Engineer: The target is an SRPBCC domain-containing protein from Verminephrobacter aporrectodeae.

Target sequence: MTKKITTRIQMDAPVNDVWAVLADFANYPSWNPFIVEISGQCTLGASLRIAVILQPPKRQTFEATLLTLVPAQSLAWRGSWKGSTWLFCGLHQFDLRSLPNARTELTHSETFSGLLSAPIFHSIRHDTERGFGAMNAALERHLCASST

Starting minibinder: QPTREDLLELIRIVRDEIRAKERENERREEAEERGEEVEPDEDDFTLPTLRAMLAALEALLRAQ

This is the structural model for those sequences.
Amino acid sequence: MTKKITTRIQMDAPVNDVWAVLADFANYPSWNPFIVEISGQCTLGASLRIAVILQPPKRQTFEATLLTLVPAQSLAWRGSWKGSTWLFCGLHQFDLRSLPNARTELTHSETFSGLLSAPIFHSIRHDTERGFGAMNAALERHLCASST
Amino acid sequence: QPTREDLLELIRIVRDEIRAKERENERREEAEERGEEVEPDEDDFTLPTLRAMLAALEALLRAQ
């Protein structure tokens, strides 16, 4: 069985505005309570270093590769442990869908795979769900404040 | 499927990570007791997660 966390939020912002915030890695510290830093280029295949607050107050960091970069549609990166995707791999995805009246639906998910995916998933599942929820709400607030 | 040799190597790696984090946590606690500034903690996985990983690997080894 695939281990996956999926959250969804609808925002009163056009898809290009949502995309611009998600793709602006340097600005994450200013709005994102969960993914507090991304170092690296927002380019396909780039090596990223990502810092999260998964189990507060701890800052946790990992290396990832940016695998999907389709403007205004999809952003995804794959994290691994010790460079080994067969041991553990987390595919972190943002999928955007444009809605009527200049609104956007964000589907924000992570898929866990590899030999150790079950113990890792069960250890961090609730913290990850909470973090995604907090990030989704903060993104909406950030976009709303920008539109005043 | 992982071989027995794969599992033993992985167990060693995870145990070493656990020991390293335990030593680092102890050093941080001692520095804080002395009133010293301690750098922010930057873990990949925390001890509870590493221990869950170890338990899963040990169970796989026993099933061999």

Analyst: All structures and binding effects here are computed, not measured.

Engineer: Do the binder substitutions L10F and A56M hurt binding?

Analyst: Yes, predicted binding is far worse. In the binder's first helix, F10 keeps leucine's contacts with target W86 and L87 and adds L115. In the second, M56 touches target P119, as alanine does. These contacts don't explain the loss.

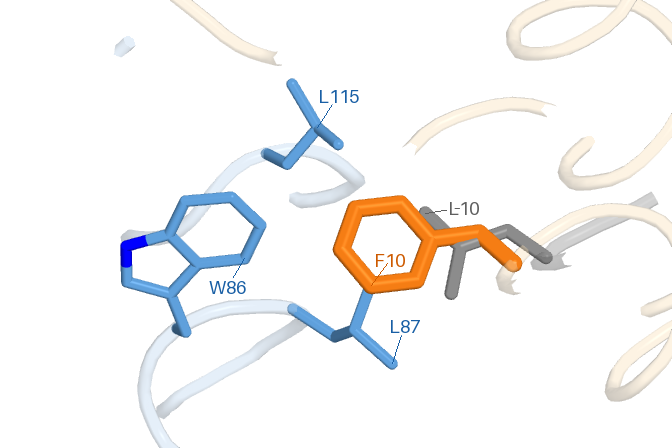
L10F beside target W86, L87 and L115, with the old side chain gray, the new one orange and target residues blue. In every panel, a dashed line is a polar contact in that particular model; the description keeps to bonds found in a majority of the models.

Engineer: Rate E42D with T49Y: helps, hurts or neutral?

Analyst: It hurts badly, with no reliable complex predicted. The binder's strand residue E42 normally forms salt bridges with target R49 and R59, while its helical T49 rests against target I120 and hydrogen-bonds to S123. Aspartate may fall short, or tyrosine may be too bulky.

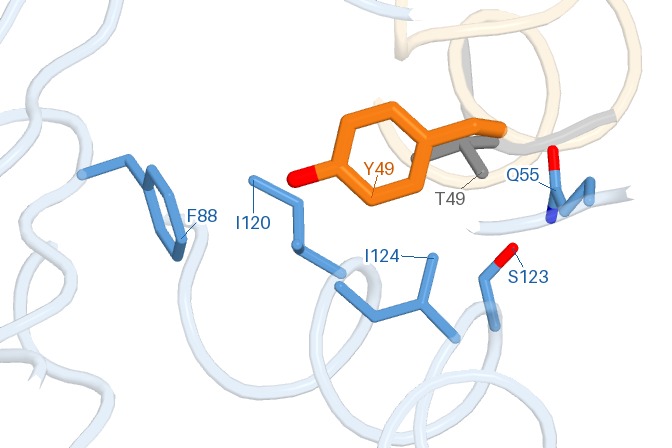
T49Y overlaid on the parent's pose, near target I120 and S123.

Engineer: Is I13A with D41A likely to gain or lose affinity?

Analyst: Likely to lose. Binder I13 only grazes the target, but D41 forms a salt bridge with target K58. That bridge disappears, as does the one from binder D43, so weaker charge pairing is a plausible cause.

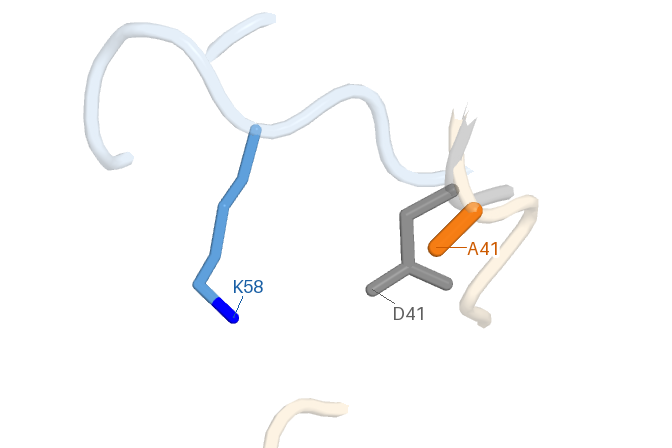
D41A beside target K58.

Engineer: Does M53Y with L57R hurt?

Analyst: Yes, severely: no convincing binding pose is predicted. In the binder's second helix, M53 lies against target W81, L116 and I120, and L57 against L116. This greasy patch may reject a rigid ring, a charge or both.

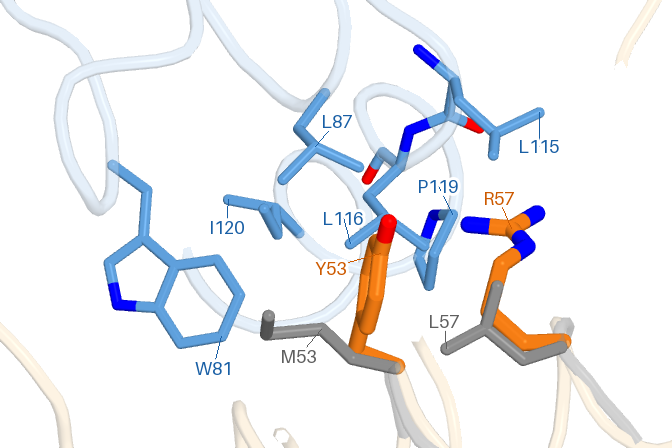
M53Y and L57R overlaid on the parent's pose, near target W81, L116 and I120.

Engineer: How would you rate E17I with T49R?

Analyst: Very harmful, with the predicted pose again uncertain. Isoleucine cannot replace binder E17's salt bridge to target K82. Arginine, like tyrosine earlier, is much larger than binder T49 and may not fit beside target I120.

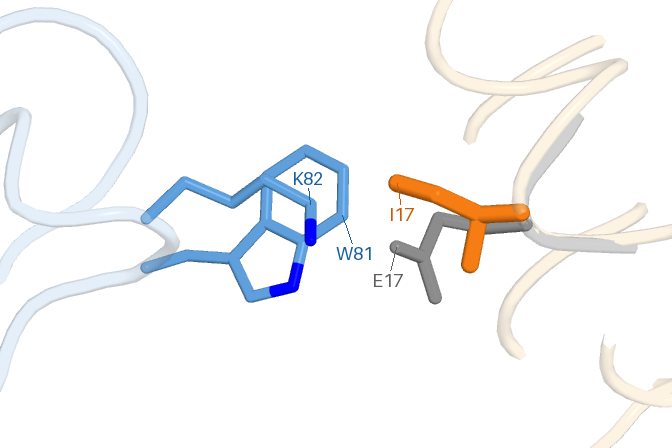
E17I overlaid on the parent's pose, near target W81 and K82.

Engineer: Should D6Q with L60M gain or lose affinity?

Analyst: It is predicted to gain, and becomes the parent sequence for the next step. Binder Q6 brushes target W86, where aspartate makes no lasting contact, and M60 keeps leucine's contact with target L115. Removing a charge near tryptophan may help, as may methionine's flexibility, but neither is isolated.

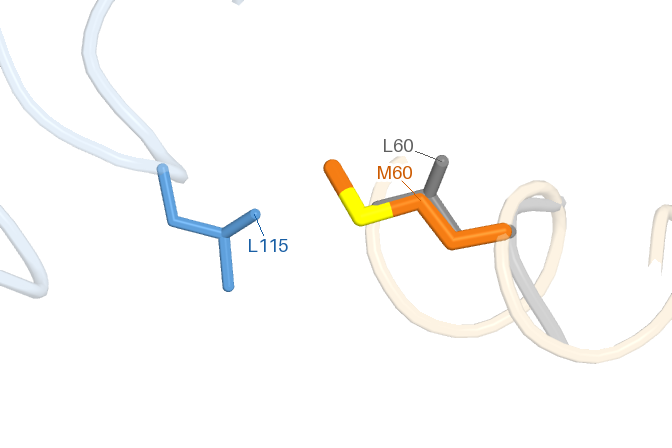
L60M beside target L115.

Engineer: Does I13R with F45L hurt binding?

Analyst: Yes, the predicted loss is large. Binder R13 finds no steady partner. The binder's loop residue F45 nestles among target F62, W81, F88 and I120, whereas leucine reaches only W81, probably leaving this aromatic pocket underfilled.

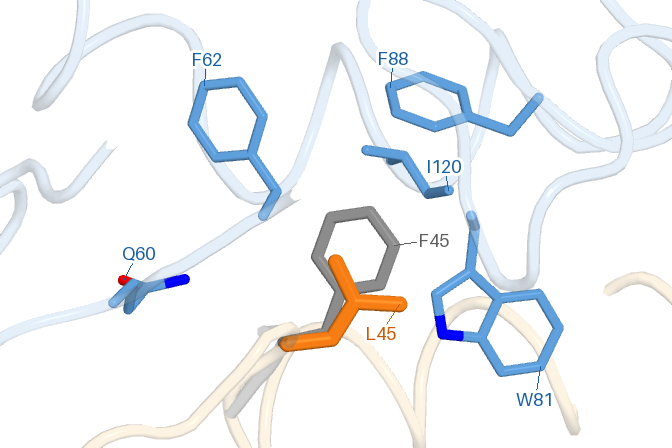
F45L among target F62, W81, F88 and I120.

Engineer: Rate D41E with D43S.

Analyst: Neutral in the prediction, so the parent sequence stays. Binder E41 keeps the salt bridge to target K58. S43 loses its own bridge but makes backbone hydrogen bonds with target R59 and T61. Such strand pairing needs no particular side chain, which may explain the tolerance.

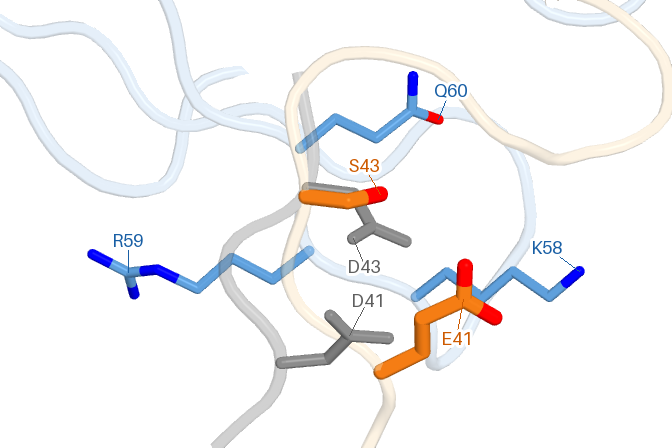
D41E and D43S beside target K58, R59 and Q60.

Engineer: Would D41E with T46S gain or lose affinity?

Analyst: Likely neither, and it isn't kept. Binder E41 trades the bridge to target K58 for a backbone bond with R59. In the binder's loop, T46 leans on target K58 and Q60, while serine merely skims Q60. Those lost contacts appear dispensable here.

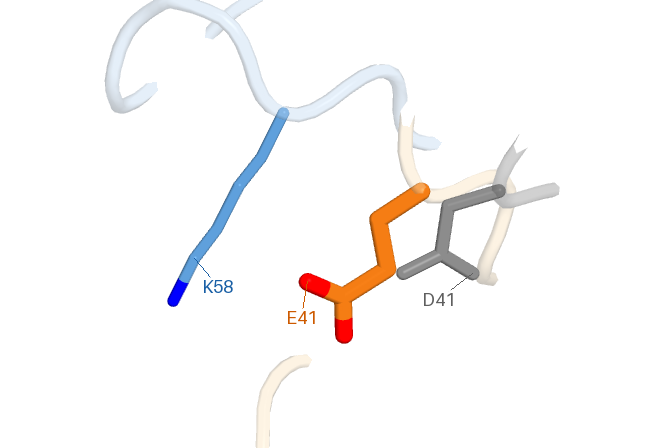
D41E beside target K58.

Engineer: Does L10Y with M60F hurt?

Analyst: Yes, predicted binding falls sharply and the binder shifts. Its Y10 keeps target L87 but loses W86, which F60 now touches alongside L115. Binder P2 also leaves L115. Two added rings may crowd this patch.

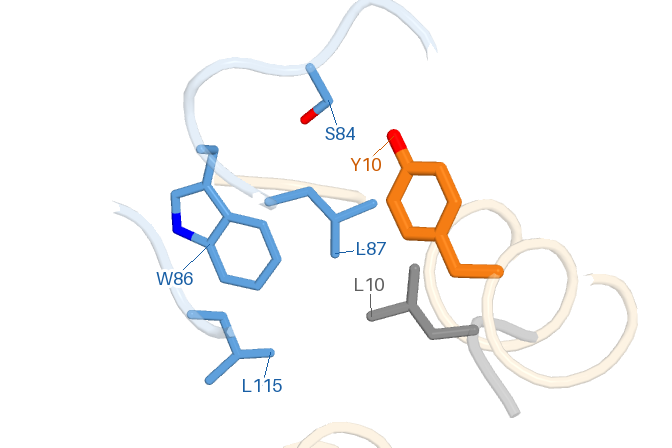
L10Y near target W86, L87 and L115.

Engineer: What is your rating for L10M with E17R?

Analyst: It hurts predicted binding greatly. Binder M10 still meets target W86 and L87, but R17 loses the salt bridge to target K82 and makes no stable contact. Putting a positive charge near that lysine is the likelier culprit.

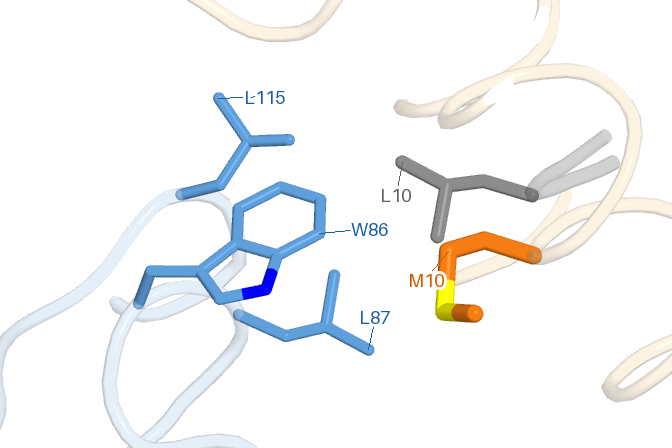
L10M near target W86, L87 and L115.

Engineer: Is E42Y with A56Y likely to gain or lose affinity?

Analyst: Likely to gain, and both enter the parent sequence. Binder Y42 gives up the salt bridges to target R49 and R59, but lies against K58 and pairs its backbone with R59 and T61. Binder P40 also bonds to R59, and D41 switches its bridge from K58 to R59. Binder Y56 covers target A118 as well as P119. Either the rearranged strand or the broader helix contact could be responsible.

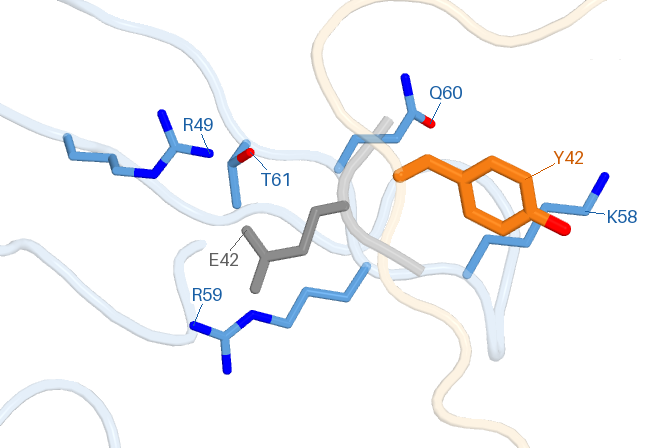
E42Y beside target R49, K58, R59 and T61.

Engineer: Does Y42E with D44E hurt?

Analyst: No, predicted binding is essentially unchanged, and the parent sequence stays. Binder E42 regains the bridge to target R49, while E44 keeps a hydrogen bond to Q60 and touches F62 instead of W81. Tyrosine therefore seems optional at 42, hinting that Y56 contributes to the previous gain.

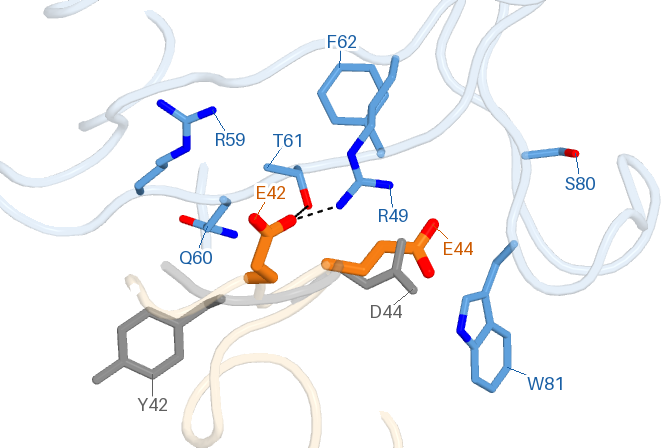
Y42E and D44E near target R49, Q60, T61, F62 and W81.

Engineer: Rate Y42V with M60F.

Analyst: It is predicted to hurt. Binder V42 hardly reaches target R59 and T61, and backbone bonds from positions 40 and 42 vanish. Binder F60 still contacts target L115. Weaker strand pairing may be the cause, though both variants carrying F60 lose ground.

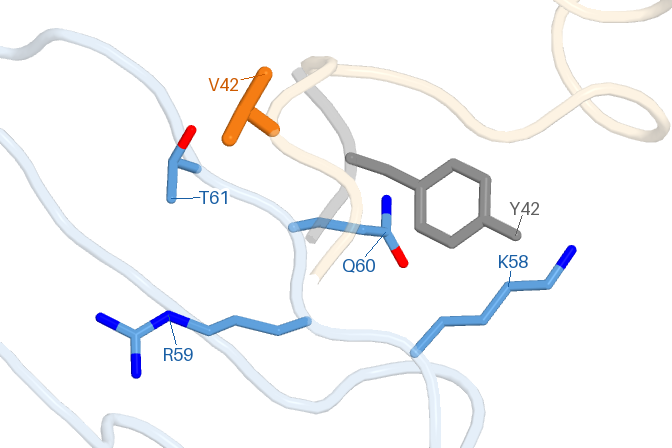
Y42V beside target K58, R59 and T61.

Engineer: Should L10F with V14W gain or lose affinity?

Analyst: It is expected to lose heavily, with no dependable pose. Binder L10 and V14 normally sit against target W86, L87 and W81, and two large rings may hold the helix away. Every variant replacing L10 fares far worse, though each carries another substitution.

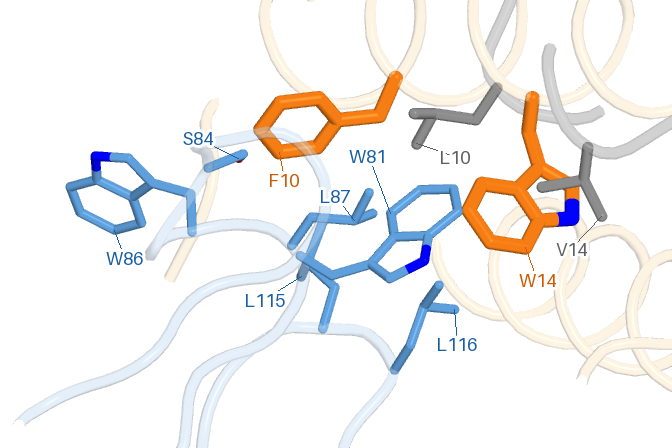
L10F and V14W overlaid on the parent's pose, near target W81, W86 and L87.

Engineer: Does D41Y with F45Y hurt?

Analyst: Yes, predicted binding weakens. Binder Y41 touches target R59 and T61 but forfeits the salt bridge. Binder Y45 keeps target W81 and F88 while losing F62 and I120, perhaps because its hydroxyl suits the nonpolar pocket poorly.

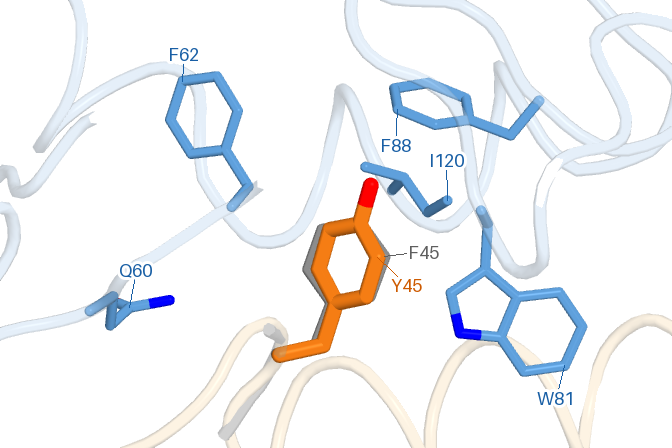
F45Y among target F62, W81, F88 and I120.

Engineer: How do you rate Y56S with L57F?

Analyst: Strongly harmful, with no trustworthy complex predicted. Serine removes the binder ring covering target A118 and P119. Since the starting design docks with a small alanine there, binder F57 crowding target L116 is also a suspect.

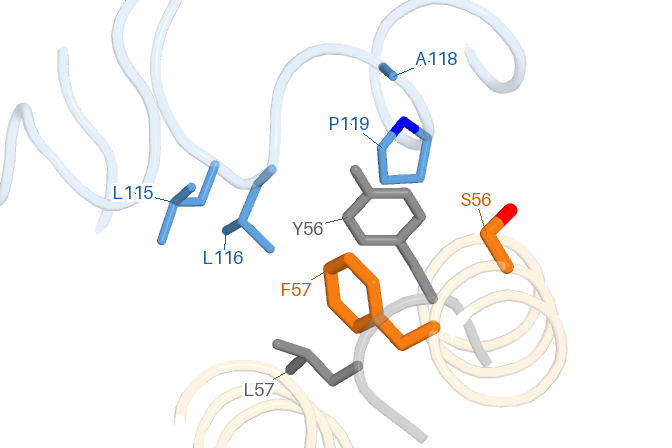
Y56S and L57F overlaid on the parent's pose, near target L116, A118 and P119.

Engineer: Which design is best overall?

Analyst: The one carrying D6Q, E42Y, A56Y and L60M, which is predicted to bind better than the start, with a confidently modelled interface.

Final sequence: QPTREQLLELIRIVRDEIRAKERENERREEAEERGEEVEPDYDDFTLPTLRAMLAYLEAMLRAQ

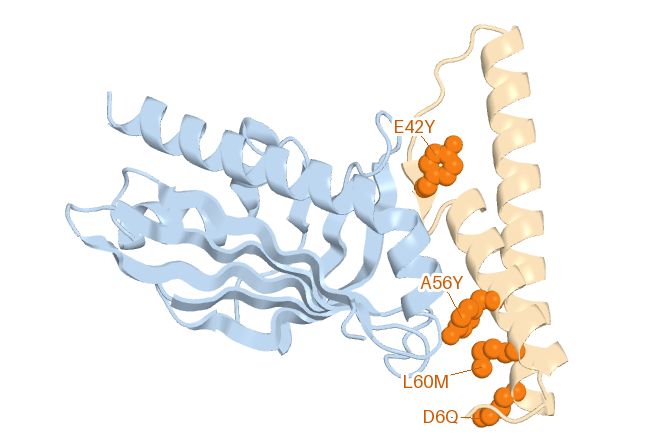
The final complex, with the target pale blue, the binder pale orange and side chains differing from the start as orange spheres.

Engineer: What does this target want from a binder?

Analyst: The predictions favor a hydrophobic helical face beside an acidic strand, although paired substitutions leave individual preferences tentative. Binder F45 fills the target's aromatic pocket. Aliphatic L10, V14, M53, L57 and M60 cover target W81, W86, L87, L115 and I120, with L57 on L116. Binder Y56 spans target A118 and P119, small polar T49 meets S123, and acidic E17 pairs with K82.

The binder's strand, around 41 to 44, needs backbone pairing with target R59 and T61, and does best with an acid at 41 and tyrosine or glutamate at 42. The predictions argue against extra bulk at binder positions 10, 14, 49, 53, 57 and 60, losing the acid at 17, and leucine or tyrosine in place of F45.